Changing a minibinder against RimM

A lysine on a strand of the ribosome maturation factor RimM, from Ignavibacteria, meets this 70-residue minibinder in two ways: its backbone pairs with a binder strand, and its charged tip reaches a binder helix.

Target sequence: MTEYFLVGKIVSAEGDKGFLKIDSFSESLERYSKLKKVYLDFWGEKKVFSLQSVKKKKENILLKFENFNDKESVGVLIGKEIFVDDKDLLKLPKEHYFIHDIIGSKVYRNNVEYGEVTDVYSMPGNDIYVIRKTSGEEILIPAVHEFIESIDTLTKVLILKSGEGIYEDDED

Starting binder: SNRHKYRYYLSLLSKEIKFLFKYFSIKYLKQKGNILILKLIPNDPEYRTYSPTIFYNIKTGDFEIKYEDL

Predicted complex (target, then binder):
Amino acid sequence: MTEYFLVGKIVSAEGDKGFLKIDSFSESLERYSKLKKVYLDFWGEKKVFSLQSVKKKKENILLKFENFNDKESVGVLIGKEIFVDDKDLLKLPKEHYFIHDIIGSKVYRNNVEYGEVTDVYSMPGNDIYVIRKTSGEEILIPAVHEFIESIDTLTKVLILKSGEGIYEDDED
Amino acid sequence: SNRHKYRYYLSLLSKEIKFLFKYFSIKYLKQKGNILILKLIPNDPEYRTYSPTIFYNIKTGDFEIKYEDL
Repeated sequence: MTEYFLVGKIVSAEGDKGFLKIDSFSESLERYSKLKKVYLDFWGEKKVFSLQSVKKKKENILLKFENFNDKESVGVLIGKEIFVDDKDLLKLPKEHYFIHDIIGSKVYRNNVEYGEVTDVYSMPGNDIYVIRKTSGEEILIPAVHEFIESIDTLTKVLILKSGEGIYEDDED
Repeated sequence: SNRHKYRYYLSLLSKEIKFLFKYFSIKYLKQKGNILILKLIPNDPEYRTYSPTIFYNIKTGDFEIKYEDL
């Protein structure tokens, strides 16, 4: 059984290329930025629409649907409420469980506490660790042998390479 | 080096865009003027079958995410 969750409403057309201004009932843009499709209600029937793009301009969130390319074609969508499938809200990527193993690790460099891992970004070929230094400044370190000496996920300890000029904060 | 340049560019992104990196990986990143262009691919293509491209204005924080099917 599919459950649909109301997340917003289409308010008006913006411009002449099919963009639609929405009134979002969620305070987070995250719901729209990670979804490819949404559902619009047509007299009790949910119909799927594929997103071509999501745009943020100042405080406005704009949606562009595939195959709705001008102001005239989107007119029928104005006023429709926007829903998402509960399955789309519940799916988790596989690497989320690895992220929990790394986040919160204490970071050491030259046998001195350097900071803490606060986040992890996935990239092709390697992850990027976000490290908050003891100064409060954040630095991004690729999870590769050139920067990382060792990682122990059981003790939550990360040891950085000790070389000079490796990290962003080592440069002028 | 390109690694130091990429770390700098990633530091300029708003929190809203950085959230995507939990679900997508960066295939490549480049800059044209004030626009940072990031091509993303899904970390798990069986759950997400599309590839976002982000156009991020580093001066204003405005952005557009365009989707392409894999």

That lysine is the target's Lys56. Every structure here is predicted, and every change in binding is computed from those structures, not measured. Each round is compared with the reference, the best design so far. Changed residues belong to the binder, and the partners they touch belong to the target.

Q: What does D44Y do to a loop where Asp44 only grazes the target's Lys94?

A: It is expected to help, and it enters the reference. Tyr44 rests against Pro93 and Glu95 and hydrogen-bonds to the Glu95 backbone. The longer side chain probably reaches a target loop that aspartate could hardly use.

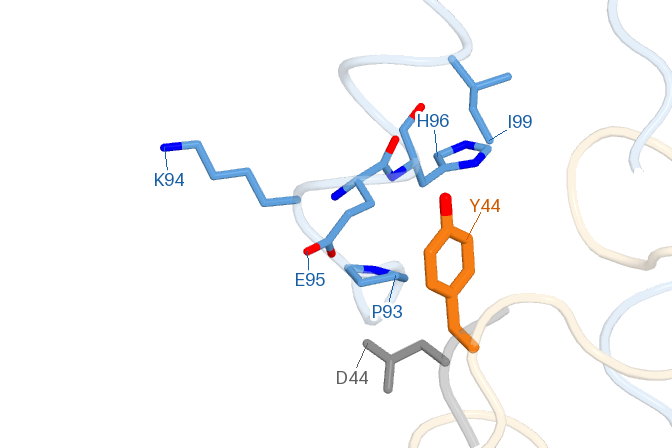
D44Y, with the old side chain gray, the new one orange and target residues, including Pro93 and Glu95, blue. These views use one predicted model apiece and draw its polar contacts as dashes; the text follows the consensus of the predictions, so the two can differ.

Q: Neither Lys22, in the second helix, nor Ser25, in the first strand, touches the target steadily. What follows from K22Y+S25A?

A: Predicted affinity is much higher, and both changes are kept. The binder shifts, setting Tyr22 against Lys91 and Pro124 and Ala25 against Val144, while its helices gain contacts with Met123, Ile128 and Glu138. Burial of nonpolar surface is a likely reason, though neither change can be credited alone.

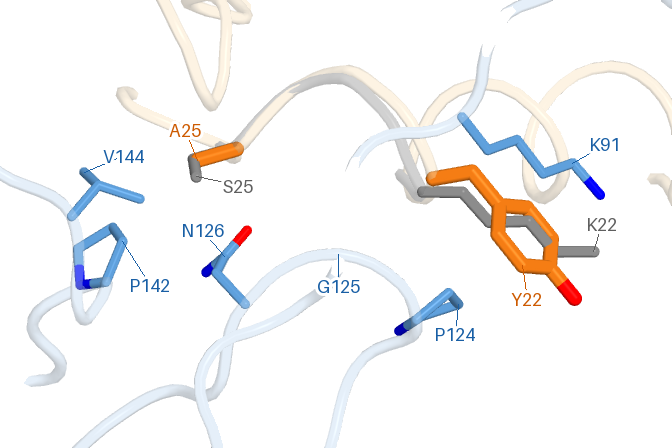
K22Y+S25A near target Lys91, Pro124 and Val144, with the old binder laid onto the new pose.

Q: Loop residue Arg48 hydrogen-bonds to the backbone of target Asp88. How does R48M fare?

A: The modelled interaction gets weaker, so arginine stays. Met48 touches Leu92 but cannot replace that bond, and binder Tyr22 and Tyr23 lose contact with Lys91. Arginine may hold this stretch of the target in place.

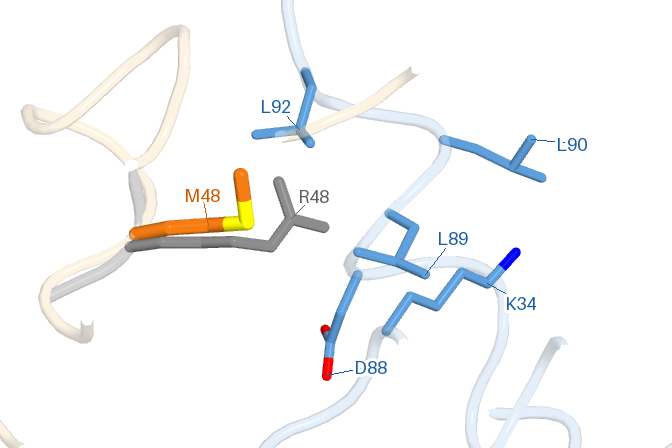
R48M beside target Asp88 and Leu92.

Q: What about L20S, where the second helix's Leu20 lies against target Lys34?

A: It is predicted to be very harmful and is dropped. No reliable binding arrangement emerges. Serine is probably too small and polar to cover the lysine's hydrocarbon stem.

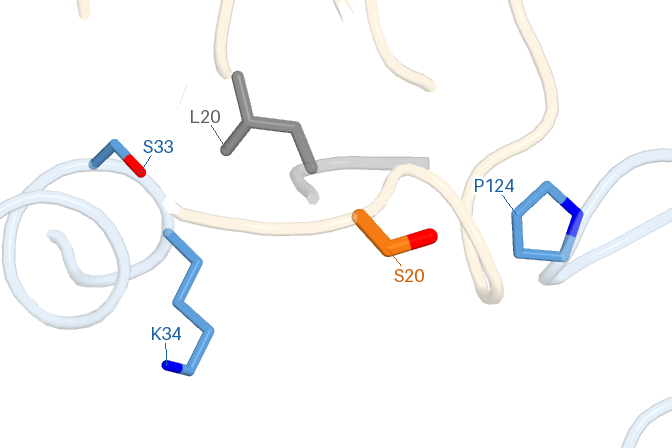
L20S laid onto the earlier pose, near target Ser33 and Lys34.

Q: Ala25 sits against target Val144. What happens with A25N?

A: Predicted affinity is much lower, and alanine remains. Asn25 hardly reaches Val144, and the binder's first helix loses contacts with Asp119, Tyr121 and Glu138. A larger polar group seems ill suited to this nonpolar spot.

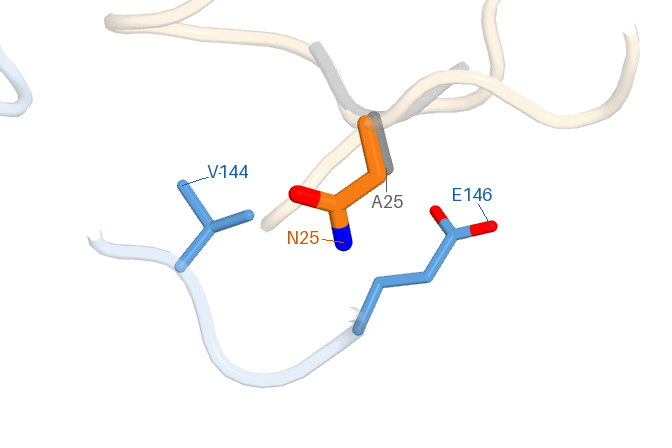
A25N near target Val144 and Glu146, with the old binder laid onto the new pose.

Q: Lys5, in the first helix, has no steady partner, while Asp62, in the fourth strand, touches Lys57 and hydrogen-bonds to the Lys58 backbone. What does K5R+D62L do?

A: The pair is expected to hurt greatly and is discarded. The binder's placement becomes uncertain. Losing an acidic hydrogen-bonding group beside target lysines is a plausible cause, but the two changes are not separated.

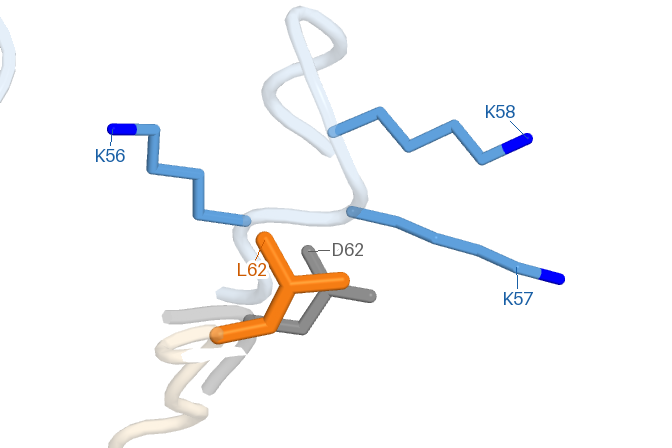
D62L laid onto the earlier pose, beside target Lys56, Lys57 and Lys58.

Q: Tyr67, in the fourth strand, touches Lys36 and Leu51 through Val54, hydrogen-bonds to the Ser33 backbone and pairs its own backbone with Gln52. How does Y67Q compare?

A: The modelled interaction gets much weaker, so tyrosine stays. Gln67 keeps the pairing, touches Leu51 and Gln52 and bonds to the Leu35 backbone, but leaves Lys36, Ser53 and Val54. The ring's broad coverage appears to matter.

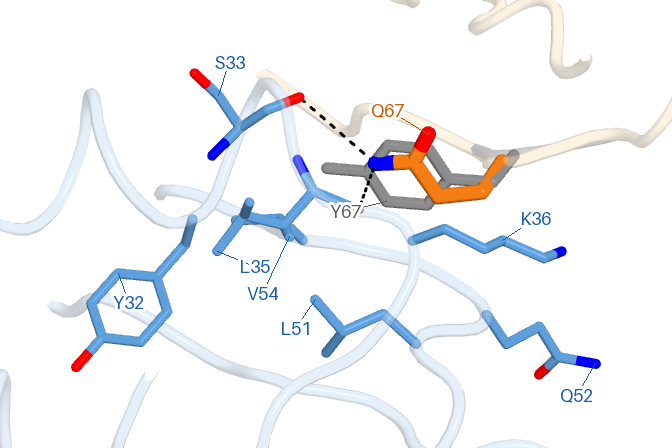
Y67Q among target Leu35, Lys36, Leu51 and Gln52.

Q: In the second helix, Phe19 leans on target Glu30 and Lys34. What comes of F19Y?

A: It is predicted to be harmless but brings no clear gain, and the reference stands. Tyr19 keeps Glu30 and trades Lys34 for Lys91, perhaps an even exchange.

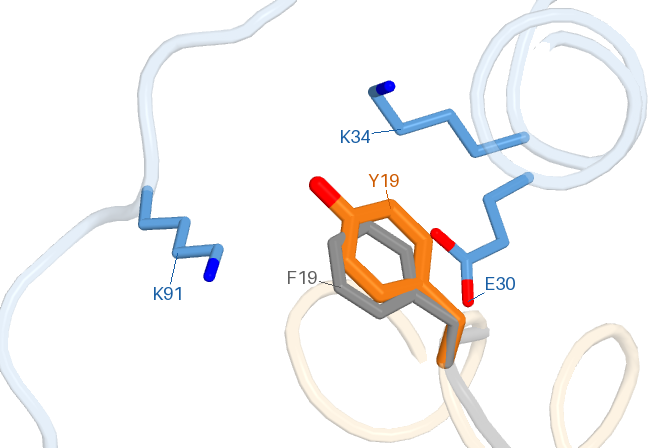
F19Y near target Glu30, Lys34 and Lys91.

Q: Phe63, in the fourth strand, rests on target Lys56 and pairs with its backbone. What is the effect of F63L?

A: Predicted affinity is far lower, and the change is set aside. The variant finds no dependable position. A flat ring may support the lysine and the paired strands in a way leucine cannot.

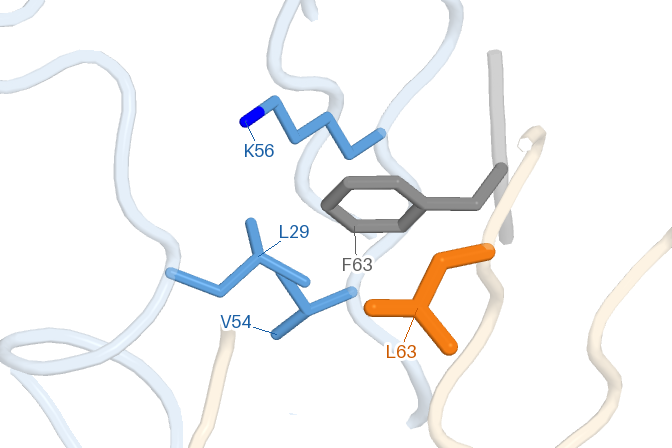
F63L near target Leu29, Val54 and Lys56.

Q: What does Y67N do, given that Tyr67 spans target Lys36 and the strand around Gln52?

A: It is expected to hurt badly and is not kept. No trustworthy complex is predicted. Like glutamine, asparagine presumably offers hydrogen bonding without enough packing surface.

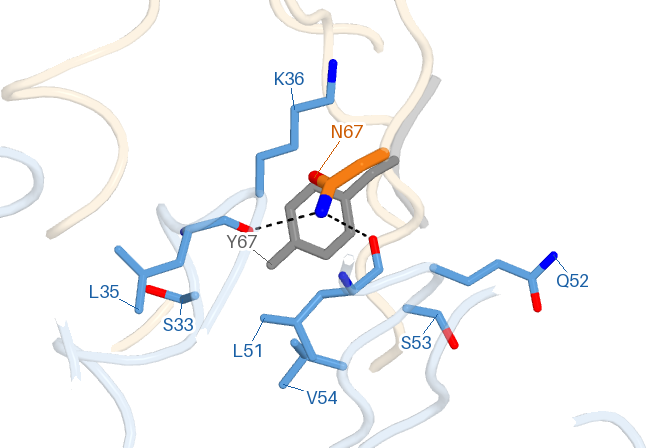
Y67N among target Ser33, Lys36, Gln52 and Val54.

Q: How does F63Y fare where Phe63 meets the side chain and backbone of target Lys56?

A: The modelled interaction gets stronger, and this design becomes the reference. Tyr63 keeps both Lys56 contacts and adds Lys34, while binder Asp62 now touches Lys56 too. Keeping the ring and extending its reach probably accounts for the gain.

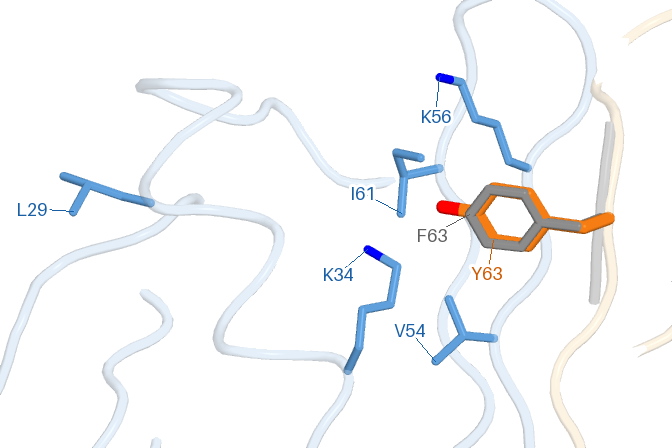
F63Y near target Lys34 and Lys56.

Q: Further along that strand, Ile65 touches target Lys34 and pairs with the Val54 backbone. What follows from I65F?

A: It is predicted to be very harmful, so isoleucine stays. Phe65 keeps both contacts and adds a backbone hydrogen bond to Ser53, while binder Phe19 loses Leu35. Crowding is possible, but the contacts do not explain so large a loss.

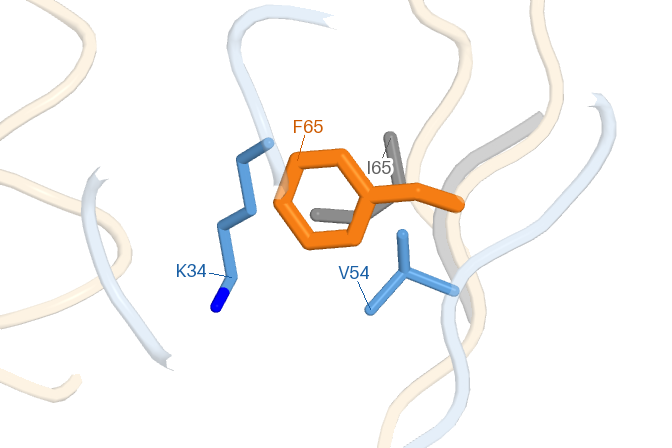
I65F beside target Lys34 and Val54.

Q: Tyr44 now lies on target Leu92 and hydrogen-bonds to the Pro93 backbone. What happens with Y44F?

A: Much lower affinity is predicted, and tyrosine is retained. Phe44 touches Pro93 and His145 as the binder shifts, and binder Phe19 leaves Arg31 and Tyr32. The hydroxyl's hydrogen bond likely helps set the binder's position.

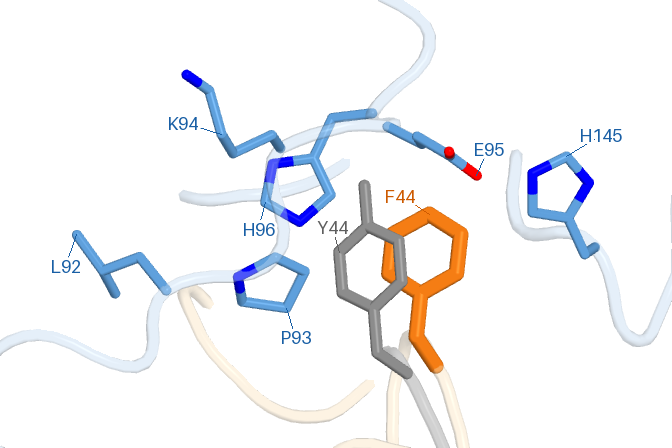
Y44F near target Leu92, Pro93 and His145.

Q: Tyr22 contacts target Lys91 and Pro124, and Ile65 contacts Lys34 and the Val54 backbone. What does Y22D+I65M do?

A: The modelled interaction gets far weaker, and neither change is kept. Asp22 forms a salt bridge with Lys91 but gives up Pro124, while Met65 retains isoleucine's contacts. The lost ring may outweigh the new charge pair, though methionine could share the blame.

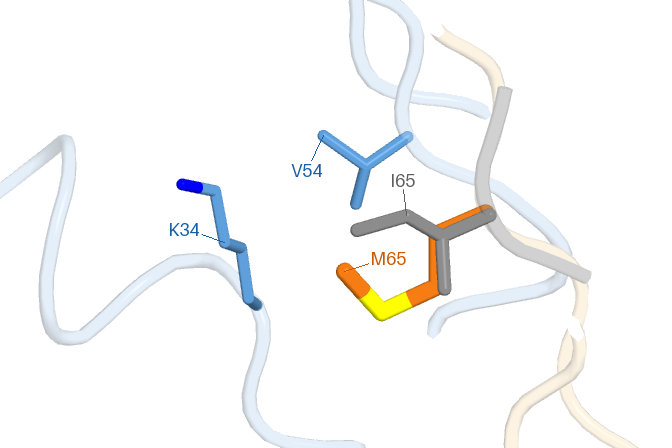
I65M beside target Lys34 and Val54.

Q: And Y22F, where Tyr22 lies against target Lys91 and Pro124?

A: Predicted affinity is about the same, so the reference keeps tyrosine. Phe22 touches both partners, suggesting that the ring does the work here and the hydroxyl is dispensable.

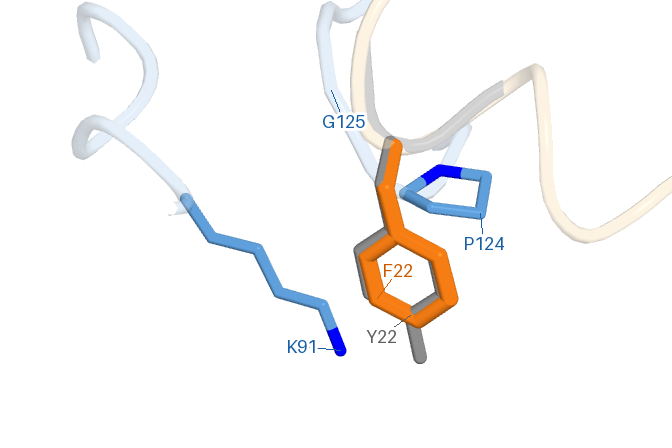
Y22F near target Lys91, Pro124 and Gly125.

Q: Glu16, in the second helix, touches target Arg31 and forms a salt bridge with Lys56. What comes of E16Q?

A: It is expected to hurt severely, and glutamate stays. The binder can no longer be placed with any certainty. Glutamine has nearly the same shape, so the missing negative charge is the likely cause.

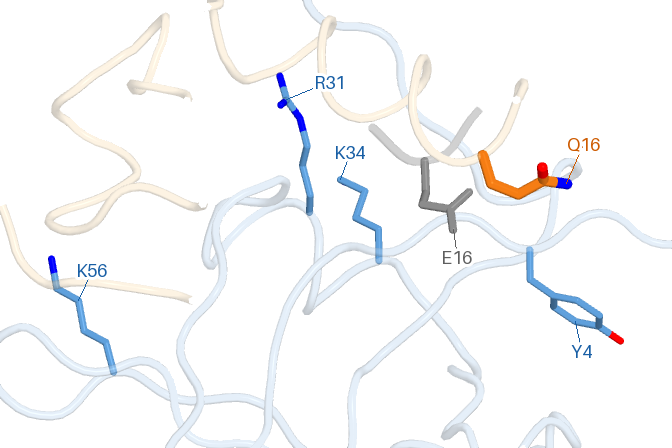
E16Q near target Arg31, Lys34 and Lys56.

Q: Tyr63 touches target Lys34 and Lys56 and pairs with the latter's backbone. How does Y63I compare?

A: The change is predicted to be very harmful and is left out. No settled arrangement results. As with leucine, a branched aliphatic side chain seems unable to stand in for the ring.

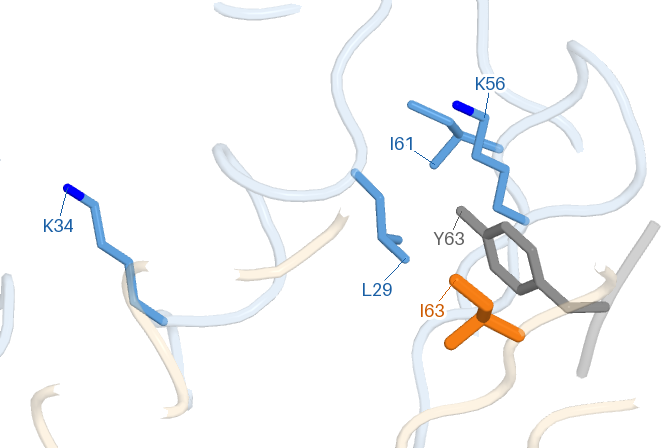
Y63I near target Lys34, Lys56 and Ile61.

The best design overall carries K22Y+S25A+D44Y+F63Y, and its predicted affinity is far higher than the starting binder's.

Final binder: SNRHKYRYYLSLLSKEIKFLFYYFAIKYLKQKGNILILKLIPNYPEYRTYSPTIFYNIKTGDYEIKYEDL

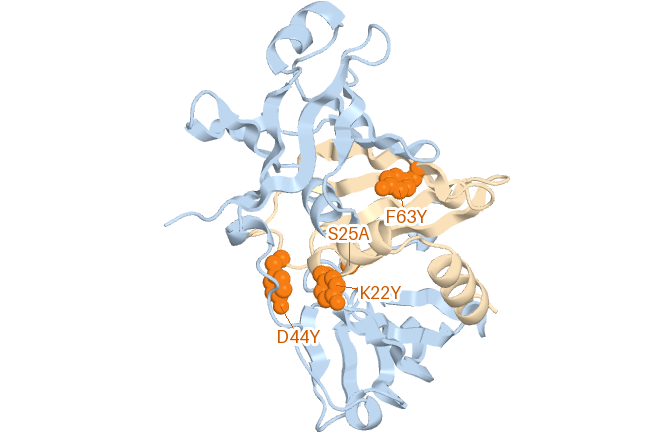
The final complex, with the target pale blue, the binder pale orange and side chains that differ from the start as orange spheres.

The predictions favor a binder strand paired with the target's Gln52 to Lys56 stretch, with side chains that cover nearby lysines. On that strand, this means an aromatic ring at 63, preferably tyrosine, isoleucine over phenylalanine at 65, and tyrosine at 67. In the second helix, they favor a negative charge at 16 facing target Lys56 and leucine at 20 against Lys34, while either phenylalanine or tyrosine serves at 19 and 22. Small, nonpolar alanine suits position 25 beside target Val144, and the binder's loops do best with Tyr44 and Arg48, which hydrogen-bond to the target's backbone.

The predictions argue against aliphatic replacements at binder position 63, amides at 25 or 67, serine at 20, neutralizing 16, and removing the hydrogen-bonding groups at 44 or 48. Keeping Asp62 and avoiding aspartate at 22 also look prudent, although that evidence comes only from paired changes.